The target is a mostly helical portion of the protein called family with sequence similarity 98 member A. Its binding site is a hydrophobic surface formed by several helices, with an acidic stretch along one edge and a loop carrying proline and tyrosine at another.

Target sequence: MECDLMETDILESLEDLGYKGPLLEDGALSQAVSAGASSPEFTKLCAWLVSELRVLCKLEENVQATNSPSEAEEFQLEVSGLLGEMNCPYLSLTSGDVTKRLLIQKNCLLLLIKGNISKSST

The starting design is a three-helix minibinder of 67 residues: MSPKKMRVMSELLEIAREIREEKGPGNLSLSDRKKILRLKLAVLIIYIIPVKDAEEIGKWAKDMVNN

The two are predicted to dock like this:
Amino acid sequence: MECDLMETDILESLEDLGYKGPLLEDGALSQAVSAGASSPEFTKLCAWLVSELRVLCKLEENVQATNSPSEAEEFQLEVSGLLGEMNCPYLSLTSGDVTKRLLIQKNCLLLLIKGNISKSST
Amino acid sequence: MSPKKMRVMSELLEIAREIREEKGPGNLSLSDRKKILRLKLAVLIIYIIPVKDAEEIGKWAKDMVNN
Repeated sequence: MECDLMETDILESLEDLGYKGPLLEDGALSQAVSAGASSPEFTKLCAWLVSELRVLCKLEENVQATNSPSEAEEFQLEVSGLLGEMNCPYLSLTSGDVTKRLLIQKNCLLLLIKGNISKSST
Repeated sequence: MSPKKMRVMSELLEIAREIREEKGPGNLSLSDRKKILRLKLAVLIIYIIPVKDAEEIGKWAKDMVNN
């Protein structure tokens, strides 16, 4: 009951911001948020919001919509990267075992690249 | 949905609603649009994170809007 009022407020605000997507249809937002990152419709909405923010705030990170539930982990990693750029203090949002391993791997690759470059310059 | 998540989301949505209603939808400044977009993103993120992290995301969103 209170979730229905909250969802109505979200939809009206999205429409005022210029959102024209399919989640404006009855029941669509409710189903999308139920599935969360496993819903391509939910990730599309997030990607839309991020694309608007990227222009206004000149952000370099991006969050892409997914095409299947199997892409949910990649989506959550992209959200984590964006939150990091926006100075969210809690890496724990991304600290699941899988997420932590992927972040460590990425950081290791970046350190190897920077190490080779640093030896040839200041 | 958890009562904690609902409370945090409601606080963020109320801030966004106050901005929108104070100026009307057609009169939002660029700064107001940024604030509302950040608040909506935070609400969507709270749907997908553990309950224990919801208040931290809410505080972050409020701090971003005020700074």

All structures and binding outcomes here are computed predictions, and none is measured in an experiment.

In the starting model, binder helix 1 faces the acidic edge, including target Asp9 and Asp16. Helix 2 lies across the hydrophobic center, and helix 3 meets the target from Leu83 to Tyr90. Each variant is made from the best design so far, called the current lead, which is initially the starting design.

The first variant changes binder Lys34 to Met and Ile57 to Lys. Lys34, on helix 2, rests against target Leu56 and Cys57 and hydrogen bonds to the Leu56 backbone, while Ile57, on helix 3, only grazes target Cys88. Versus the current lead, the pair is predicted to bind far worse, with no reliable binding arrangement. Losing the hydrogen bond or placing a charge near hydrophobic residues could be responsible, but the effects cannot be separated.

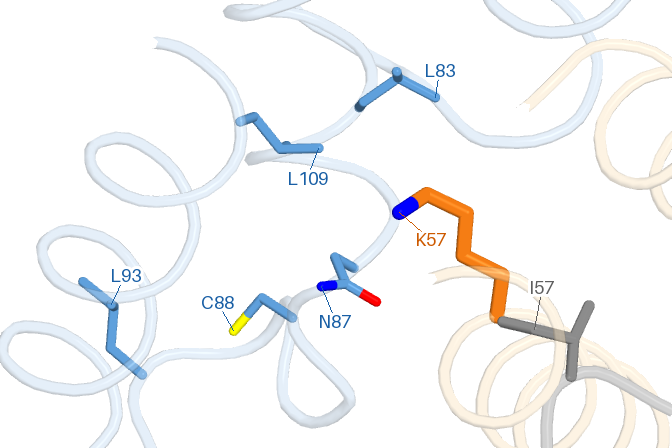
Binder Ile57 to Lys, with the old side chain in gray, the new in orange, and target residues including Leu83, Cys88 and Leu93 in blue. Dashes in these pictures mark polar contacts in a single prediction; the text counts only contacts that most of the models share.

On binder helix 3, Trp60 to Leu replaces a ring that covers target Leu83, Met86, Cys88 and Pro89 and hydrogen bonds to the Met86 backbone. The computed verdict is strongly detrimental, and the binder's placement becomes uncertain. Leucine is hydrophobic too, but it probably cannot substitute for tryptophan's broad surface and ring NH donor.

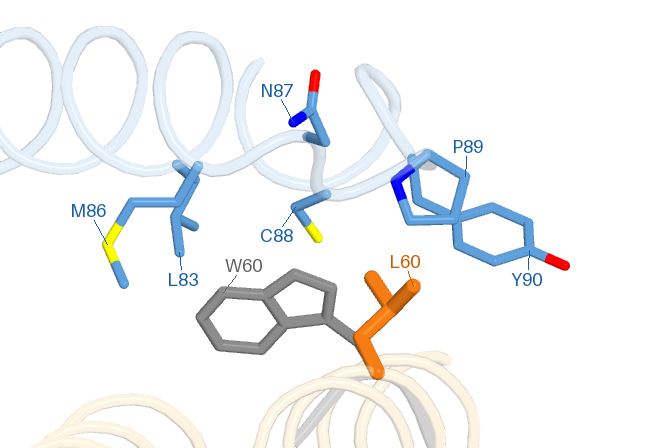
Binder Trp60 to Leu, overlaid on the lead's pose beside target Leu83, Met86, Cys88 and Pro89.

Leu41 to Gly removes a side chain in the middle of binder helix 2 that touches target Leu53. This variant's predicted grip is far looser than before, and no dependable complex emerges. Glycine likely leaves a gap in the hydrophobic interface, and its flexibility may also destabilize the helix.

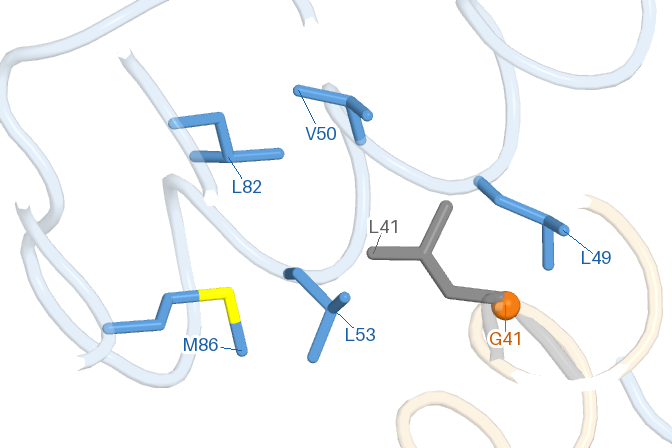
Binder Leu41 to Gly, overlaid on the lead's pose near target Leu49, Val50, Leu53 and Met86.

At the end of binder helix 2, Tyr47 to Arg accompanies Ile48 to Ala. The tyrosine contacts target Val33 and Phe42, and the isoleucine contacts target Gly36 and Phe42. Modelled binding strength is much lower than for the current lead, with no convincing pose. Together the substitutions probably strip nonpolar cover from Phe42, though neither is tested alone.

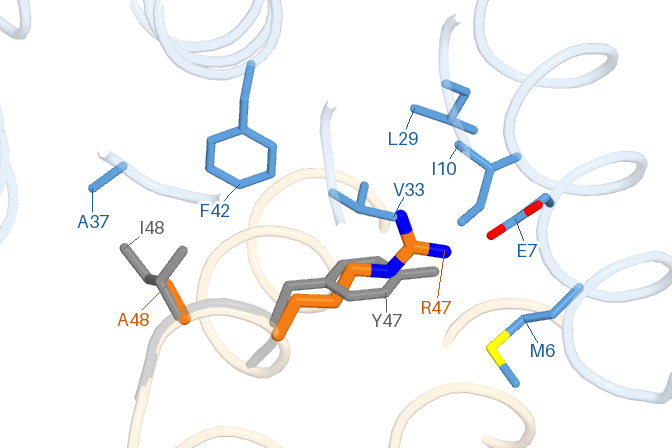
Binder Tyr47 to Arg and Ile48 to Ala, overlaid on the lead's pose near target Ile10, Val33 and Phe42.

Another variant combines binder Arg20 to Asn with Trp60 to Val. Arg20, on helix 1, forms salt bridges with target Asp9 and Asp16, while Trp60 covers the patch around target Met86. Upon these substitutions, the complex is predicted to form far less readily, and its geometry is unresolved. Losing tryptophan may be enough, as the leucine variant suggests, so the cost of losing Arg20 is unknown.

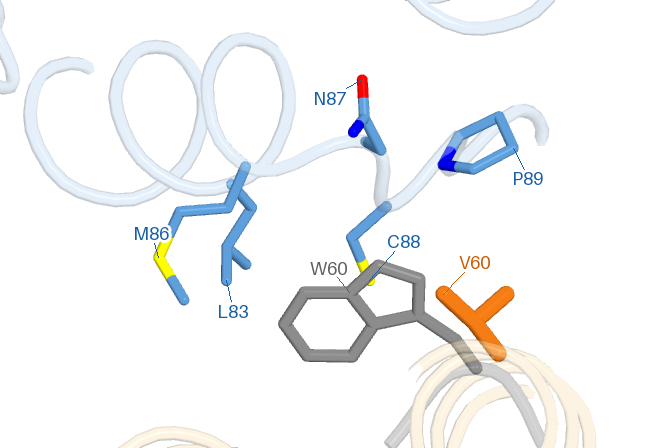
Binder Trp60 to Val beside target Leu83, Met86, Cys88 and Pro89.

Leu37 to Met and Leu41 to Lys both alter binder helix 2. Each leucine touches target Leu53, and Leu37 also meets target Leu17 and Glu52. After these substitutions, the binder is expected to bind more loosely. It adopts a different pose, with Met37 against target Asp16, Leu17 and Ile117, and Lys41 against target Leu17, Leu112 and Ile113. The move may avoid burying lysine's charge in the original site.

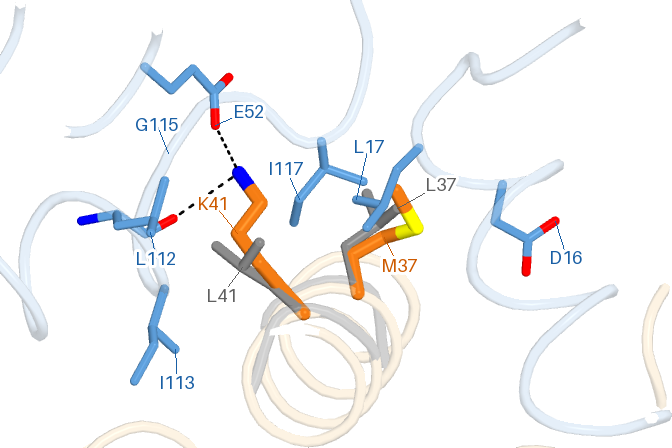
Binder Leu37 to Met and Leu41 to Lys near target Leu17, Leu112 and Ile117, with the old binder overlaid on the new pose.

Ile36 to Trp enlarges a residue on binder helix 2 that leans on target Leu17. Versus the current lead, it is predicted to bind worse. The tryptophan meets target Asp16 instead, the pose shifts, and binder Arg20 loses its salt bridge to target Asp9. The ring is probably too bulky for the original fit.

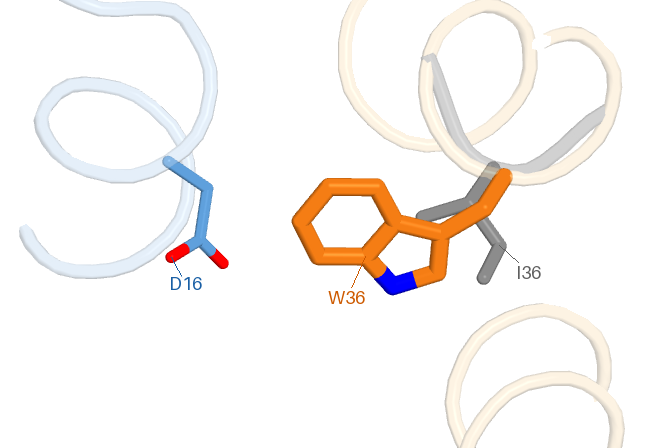
Binder Ile36 to Trp near target Asp16, with the old binder overlaid on the new pose.

Pro25 to Arg lies in the loop between binder helices 1 and 2, where proline touches target Asp16. The computed verdict is beneficial, and this variant replaces the starting design as the current lead. Arg25 makes no persistent target contact in this model, so contacts do not explain the gain. Removing proline's backbone constraint may let the loop settle more comfortably.

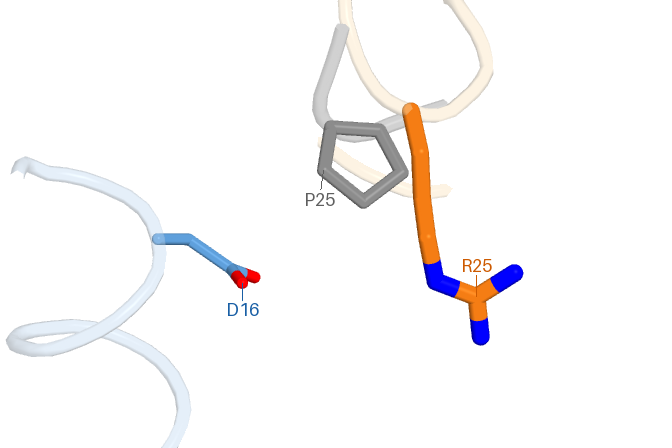
Binder Pro25 to Arg near target Asp16.

Now consider Arg33 to Tyr on binder helix 2. The arginine lies against target Leu17 and Leu56, hydrogen bonds to the Leu17 backbone, and forms a salt bridge with target Glu52. The variant's modelled grip is much looser than before. Tyrosine keeps the packing and hydrogen bond but loses the salt bridge. A rigid, neutral ring may suit this spot less well than a flexible, positive chain.

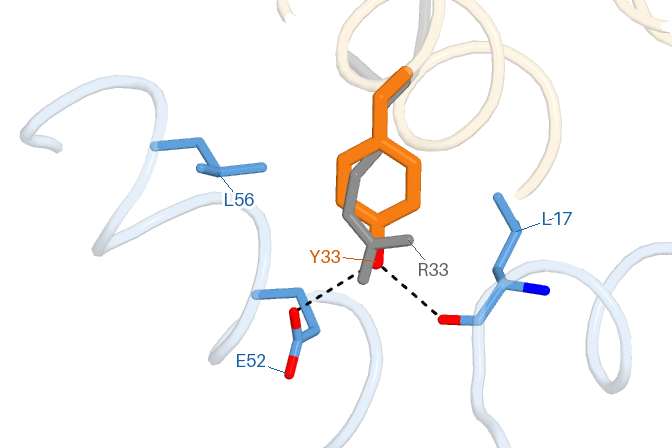
Binder Arg33 to Tyr among target Leu17, Glu52 and Leu56.

Glu56 to Lys reverses a charge on binder helix 3, where glutamate rests on target Pro89 and Tyr90. Predicted binding strength is higher than for the current lead, and the substitution is kept. Lys56 contacts target Tyr90 and Leu93 and hydrogen bonds to target Ser92, while binder Ile48 gains contact with target Phe75. Lysine's reach and donor group plausibly help, as may a positive charge facing a generally acidic target.

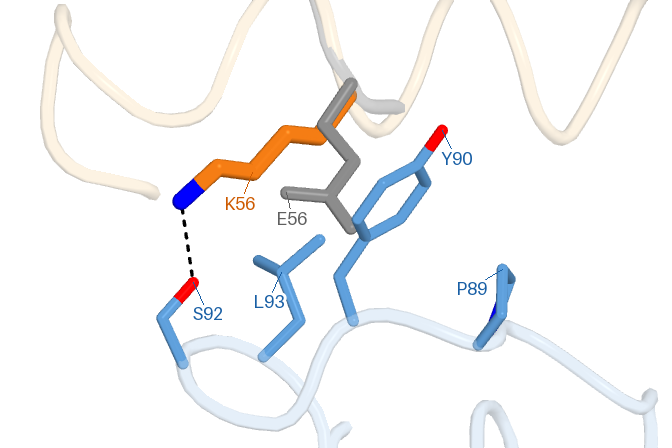
Binder Glu56 to Lys beside target Pro89, Tyr90, Ser92 and Leu93.

Arg25 to Pro restores the binder's original loop residue. In the current lead's model, Arg25 now forms a salt bridge with target Asp16. Upon this reversal, the complex is expected to form less readily, so arginine stays. Proline only brushes Asp16, and the result agrees with the idea that its rigidity is unhelpful here.

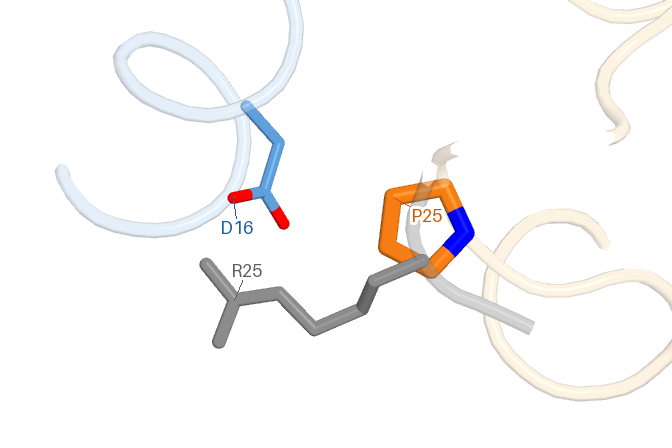
Binder Arg25 to Pro near target Asp16.

Binder Met1 to Pro is paired with Lys40 to Leu. Met1, at the chain's tip, scarcely reaches target Cys3, while Lys40, on helix 2, hydrogen bonds to target Ser13. After both substitutions, the binder is predicted to bind tighter and becomes the current lead. Pro1 remains marginal, whereas Leu40 nestles among target Ile10, Ser13, Leu14 and Leu49. Exchanging a charge for a hydrocarbon in these largely nonpolar surroundings is a plausible explanation, although no variant isolates it.

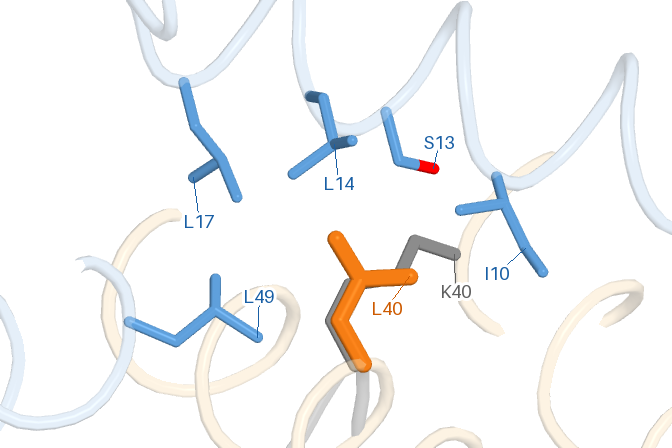
Binder Lys40 to Leu among target Ile10, Ser13, Leu14, Leu17 and Leu49.

Arg33 to Lys and Asp53 to Glu each preserve a binder charge. Arg33 engages target Leu17, Glu52 and Leu56, and Asp53, on helix 3, hydrogen bonds to target Tyr90. Versus the current lead, the pair is predicted to bind better, and both are carried forward. Lys33 retains only the Leu56 contact, while Glu53 hydrogen bonds to target Ser92 and touches target Leu93. The backbone of binder Ile48 also gains a hydrogen bond to target Gln76. Either substitution could be responsible, but the Glu52 salt bridge appears dispensable, so its loss alone is unlikely to explain the Tyr33 result.

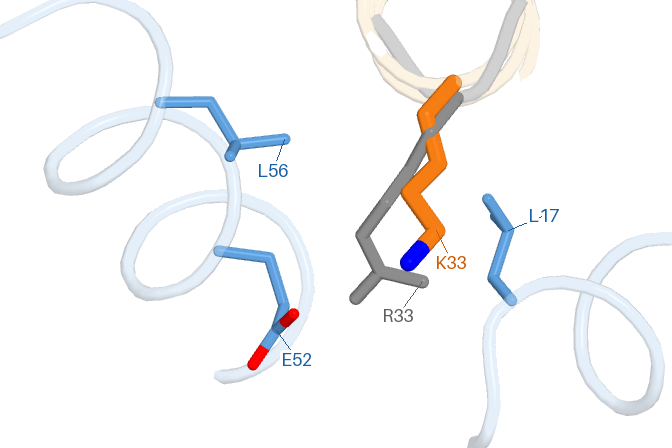
Binder Arg33 to Lys near target Leu17, Glu52 and Leu56.

On binder helix 1, Leu13 to Gln comes with Arg17 to Asn. Leu13 sits against target Met6, Asp9 and Ile10, and Arg17 forms a salt bridge with Asp9. The computed verdict is detrimental. Gln13 hydrogen bonds to target Ser13 and the Asp9 backbone but leaves Ile10, and Asn17 hydrogen bonds to Asp9. The new bonds apparently fail to repay the lost packing and charge pairing, perhaps because polar groups already bond well with water.

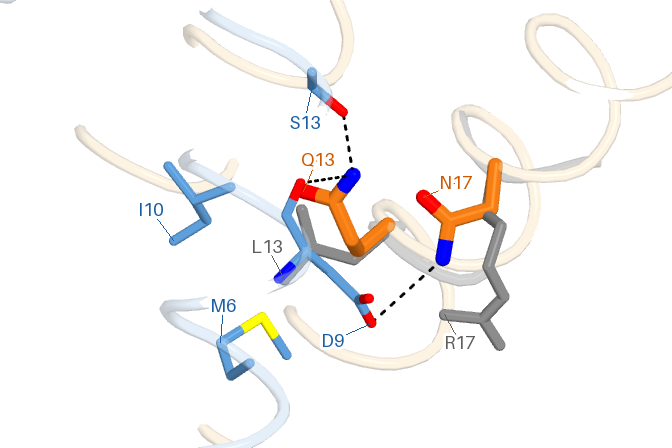
Binder Leu13 to Gln and Arg17 to Asn beside target Met6, Asp9, Ile10 and Ser13.

Arg25 to Asn puts a short, neutral residue in the binder loop, where arginine pairs with target Asp16. The predicted grip is about as tight as before, and the current lead is retained. Asn25 has no lasting target contact, which suggests that avoiding proline matters more here than making the salt bridge.

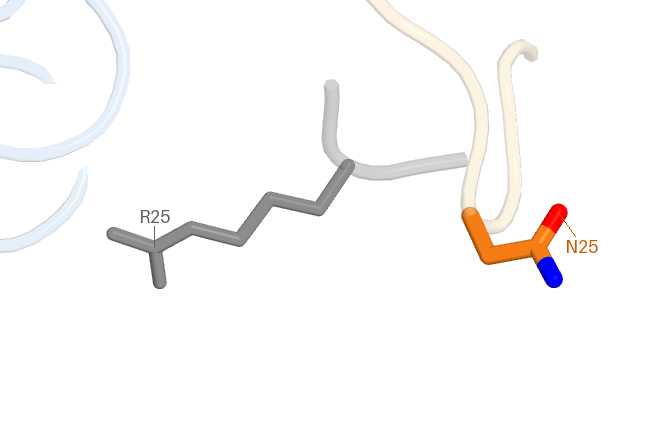
Binder Arg25 to Asn, with the old binder overlaid on the new pose.

Lys56 to Glu returns an acid to binder helix 3, replacing the lysine that contacts target Tyr90, Ser92 and Leu93. Computed binding strength is lower than for the current lead. Glutamate touches only Tyr90, and the hydrogen bond from binder Ile48 to target Gln76 disappears. The preference for lysine thus holds in both directions, plausibly through its reach and charge.

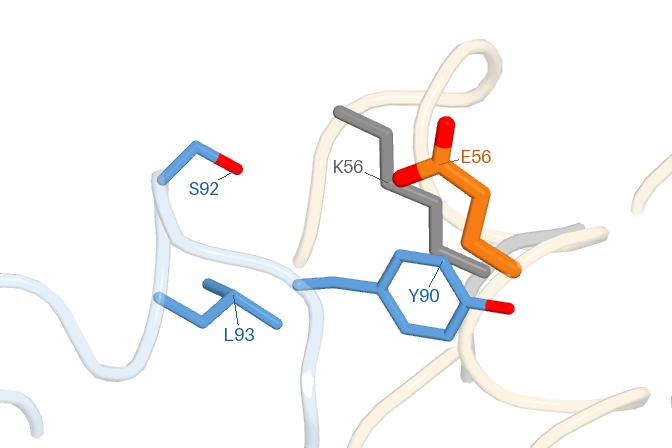
Binder Lys56 to Glu beside target Tyr90, Ser92 and Leu93.

Ile48 to Met exchanges a branched side chain for an unbranched one on binder helix 2. The isoleucine fits against target Gly36, Ala37, Phe42 and Phe75, with its backbone bonded to target Gln76. Upon substitution, the complex is predicted to form less readily. Methionine keeps both phenylalanines and reaches target Val79, but loses Gly36, Ala37 and the hydrogen bond. Shape seems to matter here as well as hydrophobicity.

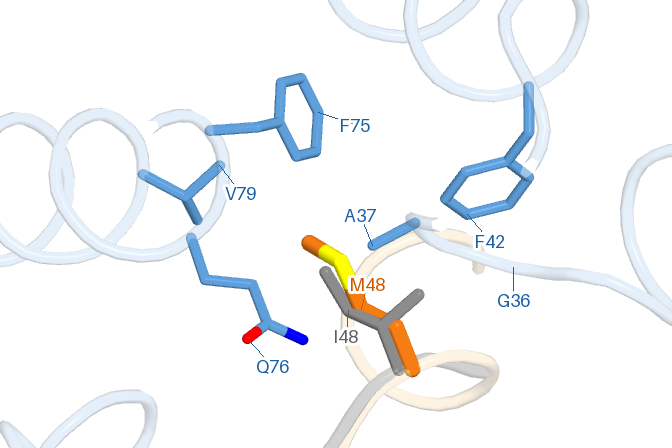
Binder Ile48 to Met among target Gly36, Ala37, Phe42, Phe75, Gln76 and Val79.

In the binder loop, Arg25 to Tyr is combined with Leu28 to His. Arg25 pairs with target Asp16, which Leu28 only skims. After these substitutions, the binder is expected to bind more loosely, and neither is kept. Tyr25 finds no stable partner, His28 hydrogen bonds to Asp16, and binder Arg20 loses its salt bridge to that aspartate. Histidine may compete with Arg20, though tyrosine could also contribute.

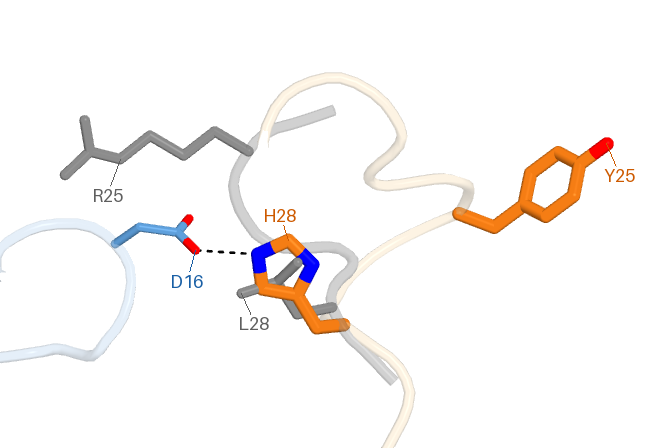
Binder Arg25 to Tyr and Leu28 to His near target Asp16, with the old binder overlaid on the new pose.

The best design overall carries Met1 to Pro, Pro25 to Arg, Arg33 to Lys, Lys40 to Leu, Asp53 to Glu and Glu56 to Lys. It is predicted to bind far better than the starting design, and its interface is modelled with confidence.

Final sequence: PSPKKMRVMSELLEIAREIREEKGRGNLSLSDKKKILRLLLAVLIIYIIPVKEAEKIGKWAKDMVNN

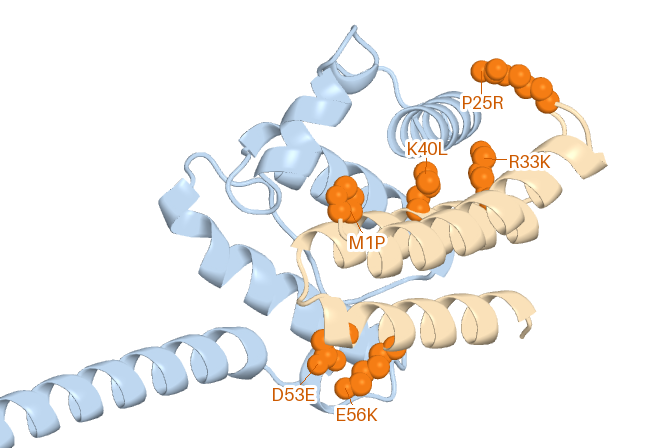
The final complex, with the target in pale blue, the binder in pale orange, and side chains that differ from the start as orange spheres.

For this target, the predictions favor a continuous hydrophobic face on binder helix 2, formed by Ile36, Leu37, Leu40, Leu41, Leu44, Tyr47 and Ile48, together with Trp60 against target Leu83, Met86 and Cys88. Single substitutions support binder Ile36, Leu41, Ile48 and Trp60 most directly, while the others rest on paired changes or modelled contacts. Around this center, the favored binder has Leu13 against target Met6 and Ile10, arginines at 17 and 20 facing the acidic edge, and a flexible positive residue at 33. Binder Lys56 reaches target Ser92 and Leu93, as does Glu53, whose separate contribution is unknown.

The predictions disfavor shrinking the binder's hydrophobic anchors or replacing them with charged or polar residues. They also argue against bulky rings at binder positions 33 and 36, methionine at 48, glutamate at 56 and proline at 25. Throughout, a well-fitted nonpolar center appears to count for more than simply adding hydrogen bonds.